Student: The target is a bacterial ASCH domain-containing protein: MRILKLAVKEKYFNEIKQGTKTEEYRLVKKYWGKRLLKEYDEVHITLGYPRKDEKEKILKFKWASYEVKTIQHDEFGAAPVRVYAIKLEERIYD

The starting binder is a nanobody: DVQLVESGGGLVQAGGSLRLSCAASGFTFSDNDMYWGRQAPGKGREWVSGILVDPIVIAYASSVKGRFTISRDNAKNTLYLQMNNLKPEDTALYYCAKLDDGSPDRPTFDDYFYWGQGTQVTVSS

Where do they meet?

Tutor: Mostly on the target's loops. Numbering runs sequentially along each chain, without an antibody scheme. The binder's Y35 in CDR1, W47 in the framework, and L52, V53 and P55 in CDR2 meet the target from A78 to R82. CDR3 reaches target residues including K9, L27, K29 and F76. These structures and every shift in binding are computed predictions, with no measurement to confirm them. Each round is compared with the best design so far, the reference.

Student: The first swap is D54→E in CDR2, where the aspartate only grazes the target's R82. What happens?

Tutor: Predicted binding is essentially unchanged, so the starting design remains the reference. The E54 backbone hydrogen-bonds to R82, but the binder's P104 leaves target W32, and its R106 approaches the like charge of target R26. These changes may cancel out.

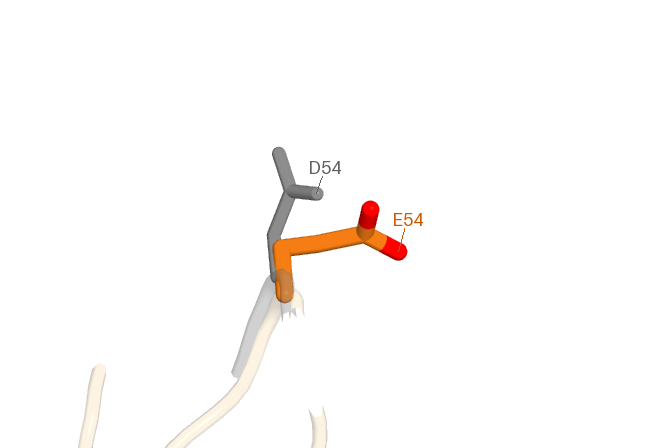
D54→E, with the old side chain gray and the new one orange; target residues, blue in close-ups, are too distant to appear here. The close-ups each come from a single predicted structure, whose polar contacts are dashed; the text follows the consensus of the predictions, so the two can differ.

Student: What about D101→E/G102→D/Y112→L in CDR3? D101 rests against target K29, G102 has no steady partner, and Y112 lies against target F76.

Tutor: Predicted binding is improved, and this becomes the reference. L112 contacts both L27 and F76 on the target, E101 brushes K29 and K30, and D102 still lacks a partner. The binder's S103 gains a hydrogen bond to K29, though some packing is lost elsewhere. Leucine may suit its hydrophobic neighbors, but no single swap can take the credit.

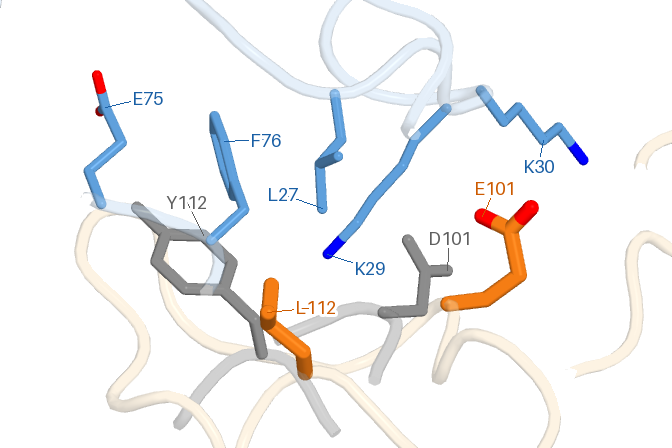
Y112→L and D101→E beside target L27, K29, K30, E75 and F76.

Student: And Y35→M/V53→D/A59→I? Y35 touches target A79 and P80 and hydrogen-bonds to the P80 backbone. In CDR2, the V53 backbone bonds to target R82, and A59 touches P80.

Tutor: Predicted affinity decreases sharply, and the swaps are dropped. No reliable binding arrangement emerges, so there are no new contacts to show which swap is responsible.

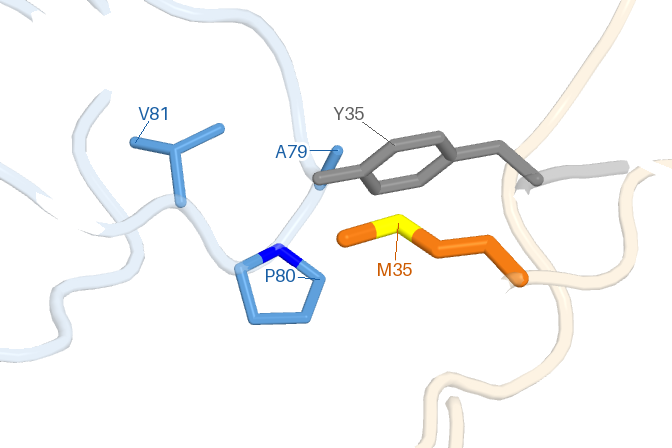
Y35→M near target A79, P80 and V81.

Student: The binder's L112 sits against target L27 and F76. What does L112→F do?

Tutor: It is predicted to weaken binding, so leucine stays. Phenylalanine touches the same residues, which leaves the loss unexplained by contacts. A rigid ring may fit there less well than a branched chain.

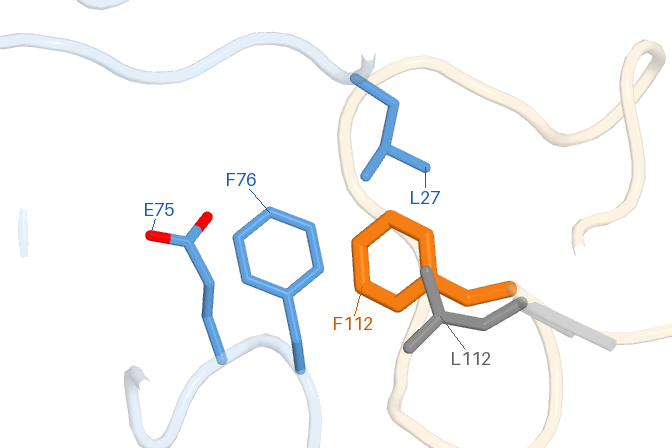
L112→F with target L27, E75 and F76.

Student: In CDR3, F109 lies against target F76 and G77. How does F109→Q fare?

Tutor: It is computed to be unfavorable and is not kept. Glutamine only skims target G77 and A78, and the binder's L112 loses contact with F76. The ring probably supports a hydrophobic cluster that a polar amide cannot maintain.

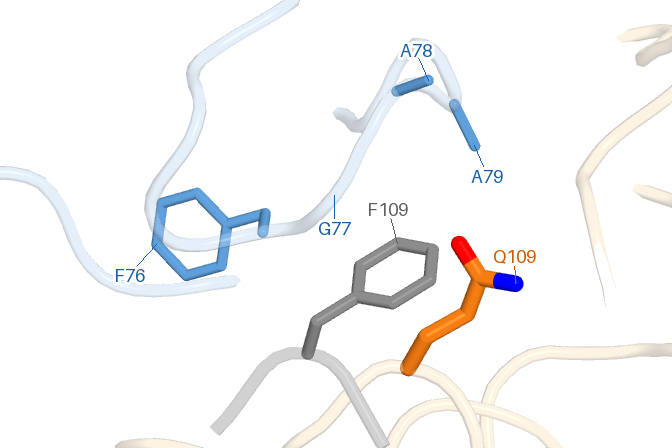
F109→Q alongside target F76, G77, A78 and A79.

Student: Suppose the leucine against target L27 and F76 takes the swap L112→R.

Tutor: Predicted binding is reduced, and the reference stands. The binder cannot be placed with confidence, though a charge would plausibly be costly beside those nonpolar side chains.

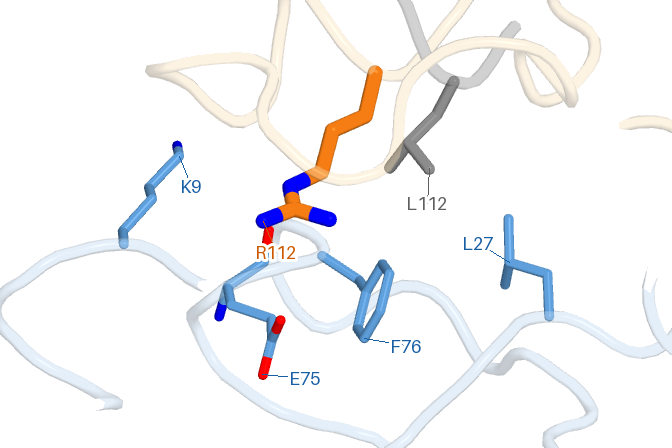
L112→R near target K9, L27, E75 and F76.

Student: Next is Y35→F/V53→I/L112→G. Y35 bonds to the target's P80, V53 to its R82, and L112 touches its L27 and F76.

Tutor: The set is predicted to be severely damaging and is discarded. Its pose is uncertain. Removing both a hydroxyl and the leucine side chain could loosen separate parts of the interface, but this round cannot divide the blame.

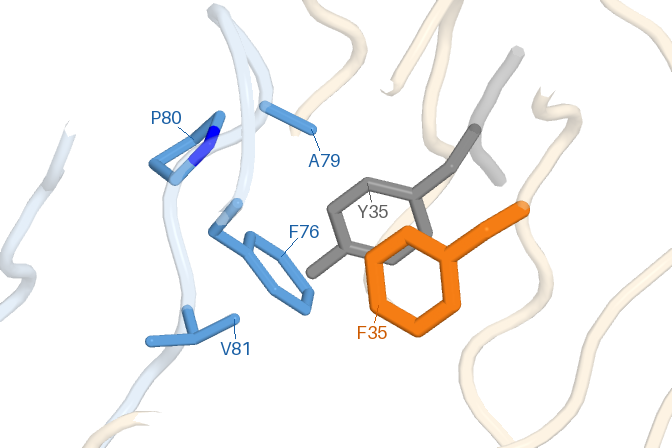
Y35→F with target F76, A79, P80 and V81.

Student: What about Y35→F alone? The tyrosine contacts target A79 and P80, with that hydrogen bond to the P80 backbone.

Tutor: Predicted affinity decreases, so tyrosine stays. Phenylalanine still touches P80 but loses the hydrogen bond and the A79 contact. Since only the hydroxyl differs, it probably helps fasten the binder to this loop.

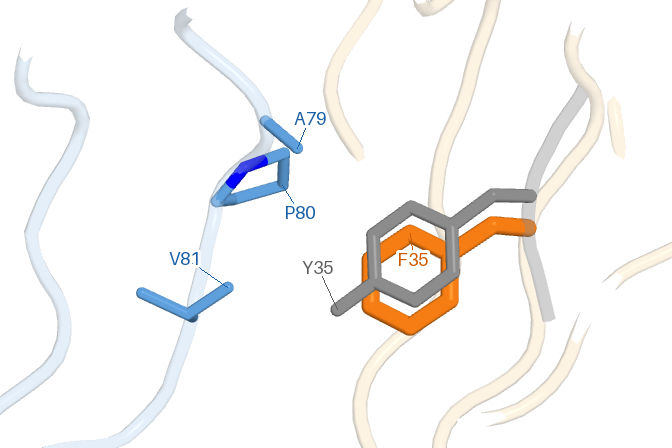
Y35→F beside target A79, P80 and V81.

Student: Then Y35→T/R106→Y/F113→G? Y35 holds the target's P80, while in CDR3 R106 touches target V8 and F113 grazes A79.

Tutor: Predicted binding is greatly reduced, and the reference holds. There is no dependable pose to inspect. Threonine may be too short to replace Y35, but the swaps' effects cannot be separated here.

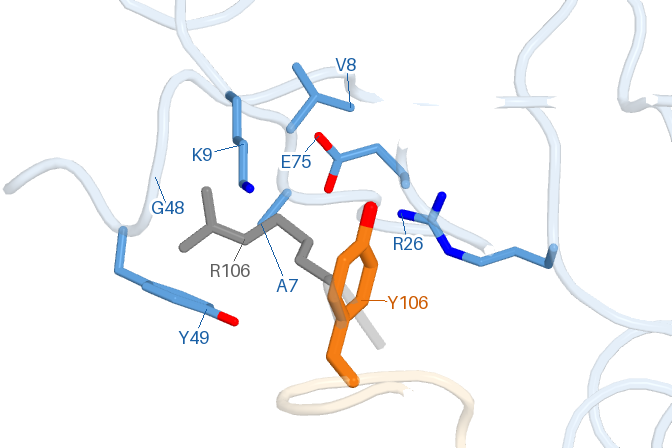
R106→Y near target residues including V8, K9, R26 and Y49.

Student: In CDR2, L52 nestles against target P80 and R82. What comes of L52→W?

Tutor: It is predicted to weaken binding greatly, so leucine remains. No convincing complex forms in the prediction. The much larger indole probably has too little room against that stretch of the target.

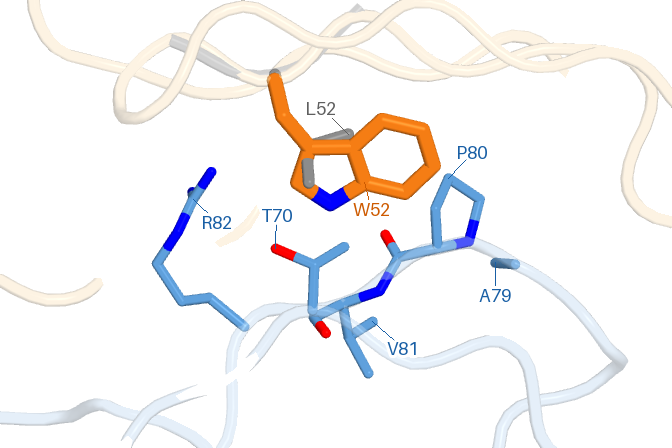
L52→W, with the variant laid onto the earlier design's pose, beside target T70, A79, P80, V81 and R82.

Student: How about A59→L/R106→Y/F109→W? A59 touches the target's P80, R106 its V8, and F109 its F76 and G77.

Tutor: This combination is computed to be unfavorable and is set aside. Again the binder's placement is unclear. Larger side chains at 59 or 109 might crowd the target's loop, though that is conjecture.

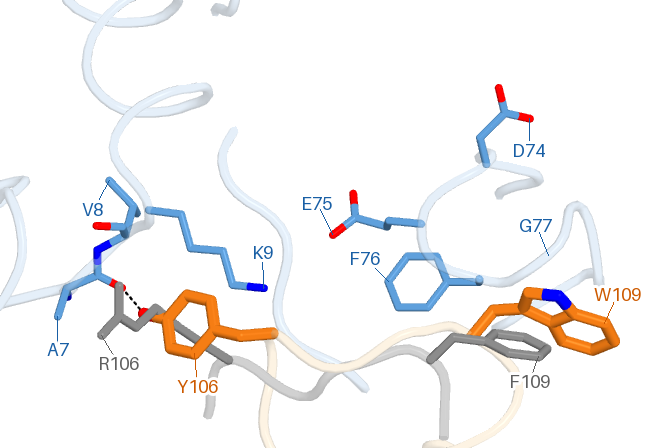
R106→Y and F109→W with target residues including V8, K9, E75, F76 and G77.

Student: And R106→Y by itself, replacing the arginine against target V8?

Tutor: Predicted affinity increases greatly, making this the new reference. Y106 lies against target V8, K9 and Y12 and hydrogen-bonds to E24 and R26. Nearby, the binder's D105 gains contact with R26, and its P107 with F76. Tyrosine appears to offer both a ring for packing and a well-placed hydroxyl, while removing a positive charge near K9 and R26. The earlier combinations containing it probably suffered from their other swaps.

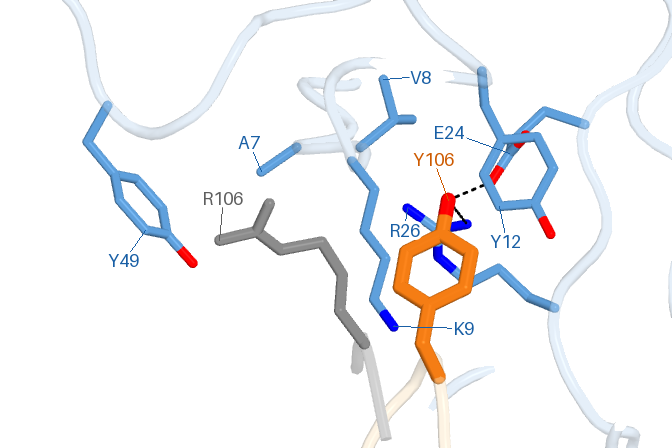
R106→Y among target residues including V8, K9, Y12, E24 and R26.

Student: Next comes D33→F/V57→L/Y106→F. D33 in CDR1 forms a salt bridge with target R82, V57 in CDR2 grazes R82, and Y106 has the contacts you just described.

Tutor: Predicted binding is reduced, and none is kept. F33 rests against target R82 and L57 against P80, but F106 makes only glancing contacts and no hydrogen bonds. The binder's D105 also loses its hold on target R26 and W32. The missing hydroxyl may matter, though so may the lost D33 salt bridge.

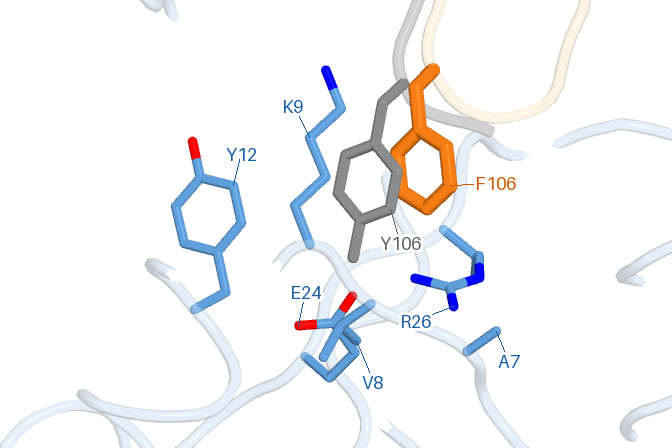
Y106→F beside target A7, V8, K9, Y12, E24 and R26.

Student: What does Y106→W do, given the tyrosine's bonds to target E24 and R26?

Tutor: It is predicted to be damaging, so tyrosine stays. Tryptophan settles elsewhere, against target Y25, L27, H73 and F76, with a hydrogen bond to E75. It may be too bulky for the tyrosine's niche, and its new contacts apparently do not compensate.

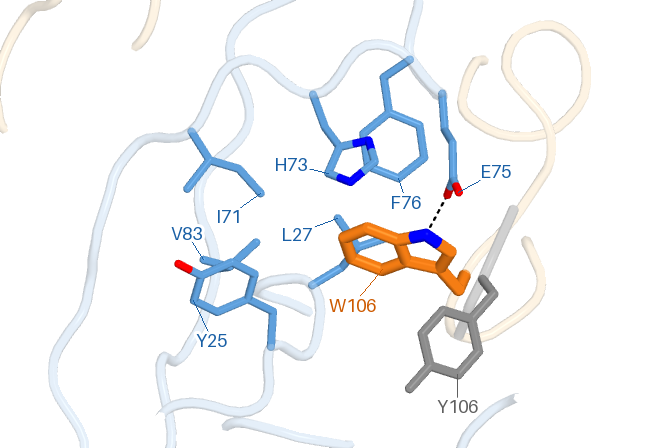
Y106→W with target residues including Y25, L27, H73, E75 and F76.

Student: L99 in CDR3 only brushes target V81. What about L99→I?

Tutor: That is predicted to strengthen binding, and it joins the reference. I99 lightly touches target L27, V28 and V81, and the binder's D54 gains a backbone hydrogen bond to R82, while its D105 and P107 each lose some packing. Branching closer to the backbone may help seat the loop, but such faint contacts do not fully explain the gain.

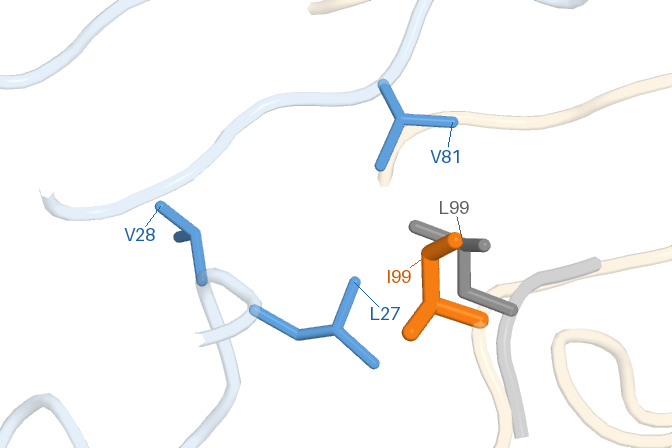
L99→I near target L27, V28 and V81.

Student: And V53→L, where the valine's backbone bonds to target R82?

Tutor: It is predicted to be tolerated, with binding about level, so the reference keeps valine. L53 makes the same bond, as might be expected of a backbone contact. The binder's D33 gains a salt bridge to R82, perhaps offsetting contacts lost by its Y35, L52 and D54.

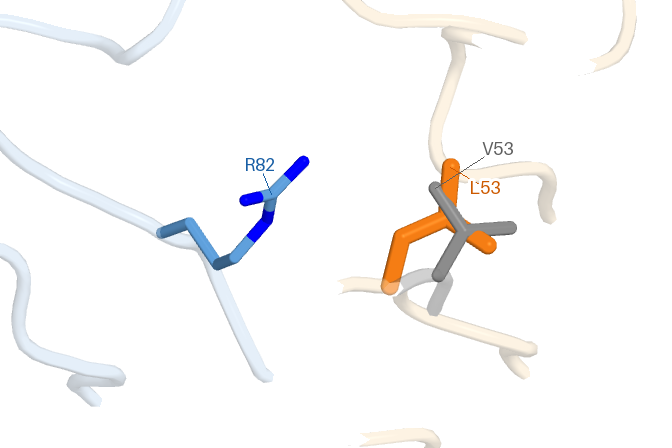
V53→L beside target R82.

Student: Consider L52→Q/E101→D/Y106→N. L52 touches target P80 and R82, and E101 contacts and bonds to target K29 and K30. Y106 lies against the target's V8, K9 and Y12 and bonds to E24.

Tutor: Predicted affinity decreases steeply, and the set is dropped. Q52 bonds to target T70 and still touches R82, D101 keeps K30 but loses K29, and N106 merely grazes K9. Asparagine seems too small to fill the tyrosine's place, although the other swaps may contribute.

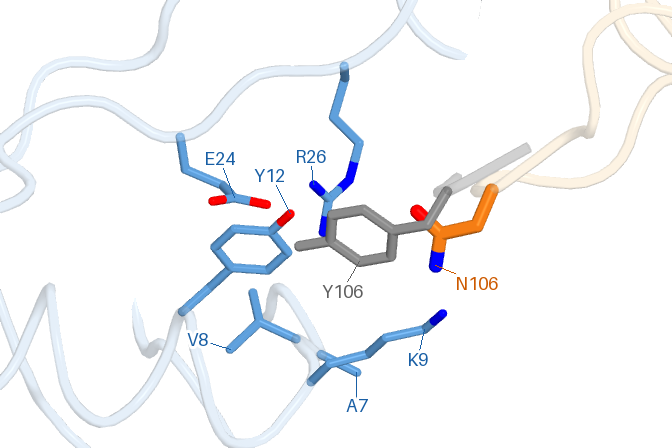
Y106→N with target A7, V8, K9, Y12, E24 and R26.

Student: What of D102→Y/Y106→R/L112→Y? D102 skims target K29, Y106 sits by target V8, K9, Y12 and E24, and L112 meets target L27 and F76.

Tutor: Together they are computed to be strongly unfavorable, and the reference stands. Y102 hydrogen-bonds to target K30 and Y112 to the E75 backbone, but R106 only brushes Y49, and the binder's D105 loses its salt bridge to R26. This reverses the favorable swap at 106, which probably outweighs the added bonds.

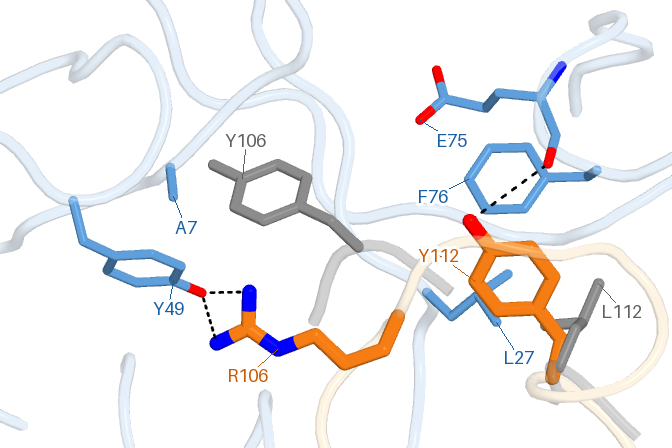
Y106→R and L112→Y, with the old binder laid onto the new pose, near target A7, L27, Y49, E75 and F76.

Student: How does Y35→F/I99→V/P107→Y fare? Y35 bonds to target P80, I99 grazes target L27, V28 and V81, and P107 in CDR3 rests on target F76.

Tutor: Predicted binding is greatly reduced, so these are not kept. F35 touches target A79 without the P80 bond, V99 meets K29, and Y107 contacts R26 and F76. The binder's L52 and V53 both let go of R82. Y35→F is already unfavorable alone, and replacing a rigid proline might also unsettle CDR3.

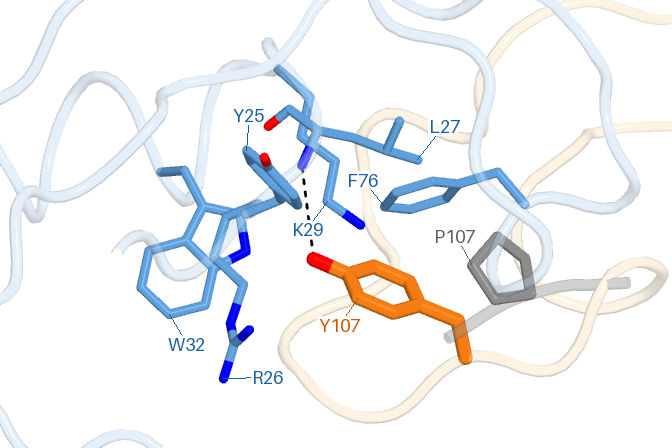
P107→Y among target Y25, R26, L27, K29, W32 and F76.

Student: Which design comes out best overall?

Tutor: The one carrying L99→I/D101→E/G102→D/R106→Y/Y112→L, all in CDR3. Its predicted binding is greatly improved over the start, and its interface is modelled with confidence. Its sequence is: DVQLVESGGGLVQAGGSLRLSCAASGFTFSDNDMYWGRQAPGKGREWVSGILVDPIVIAYASSVKGRFTISRDNAKNTLYLQMNNLKPEDTALYYCAKIDEDSPDYPTFDDLFYWGQGTQVTVSS

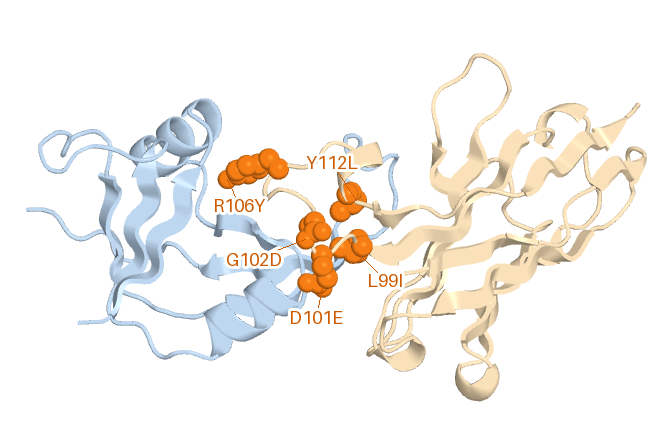
The whole final complex, with the target pale blue, the binder pale orange and the side chains that differ from the start as orange spheres.

Student: So what does this target want from a binder?

Tutor: The predictions most clearly favor tyrosine at binder position 106, with its ring against target V8, K9 and Y12 and a hydrogen bond to E24. Around target F76 they favor a nonpolar group of P107, F109 and L112, the leucine also reaching L27. At target P80 they favor Y35 with its hydroxyl and a modestly sized L52, beside the unvaried W47.

The binder's residues 53 to 55 hold target R82 through their backbone, and conservative swaps at 53 and 54 change little. Isoleucine is preferred to leucine at 99. Polar contacts complete the interface, with E101 and S103 at the target's K29 and K30 loop and D105 at R26, though their individual worth is not isolated.

The predictions disfavor arginine or tryptophan at 106, phenylalanine or arginine at 112, glutamine at 109, loss of the hydroxyl at 35, and especially the bulk of tryptophan at 52.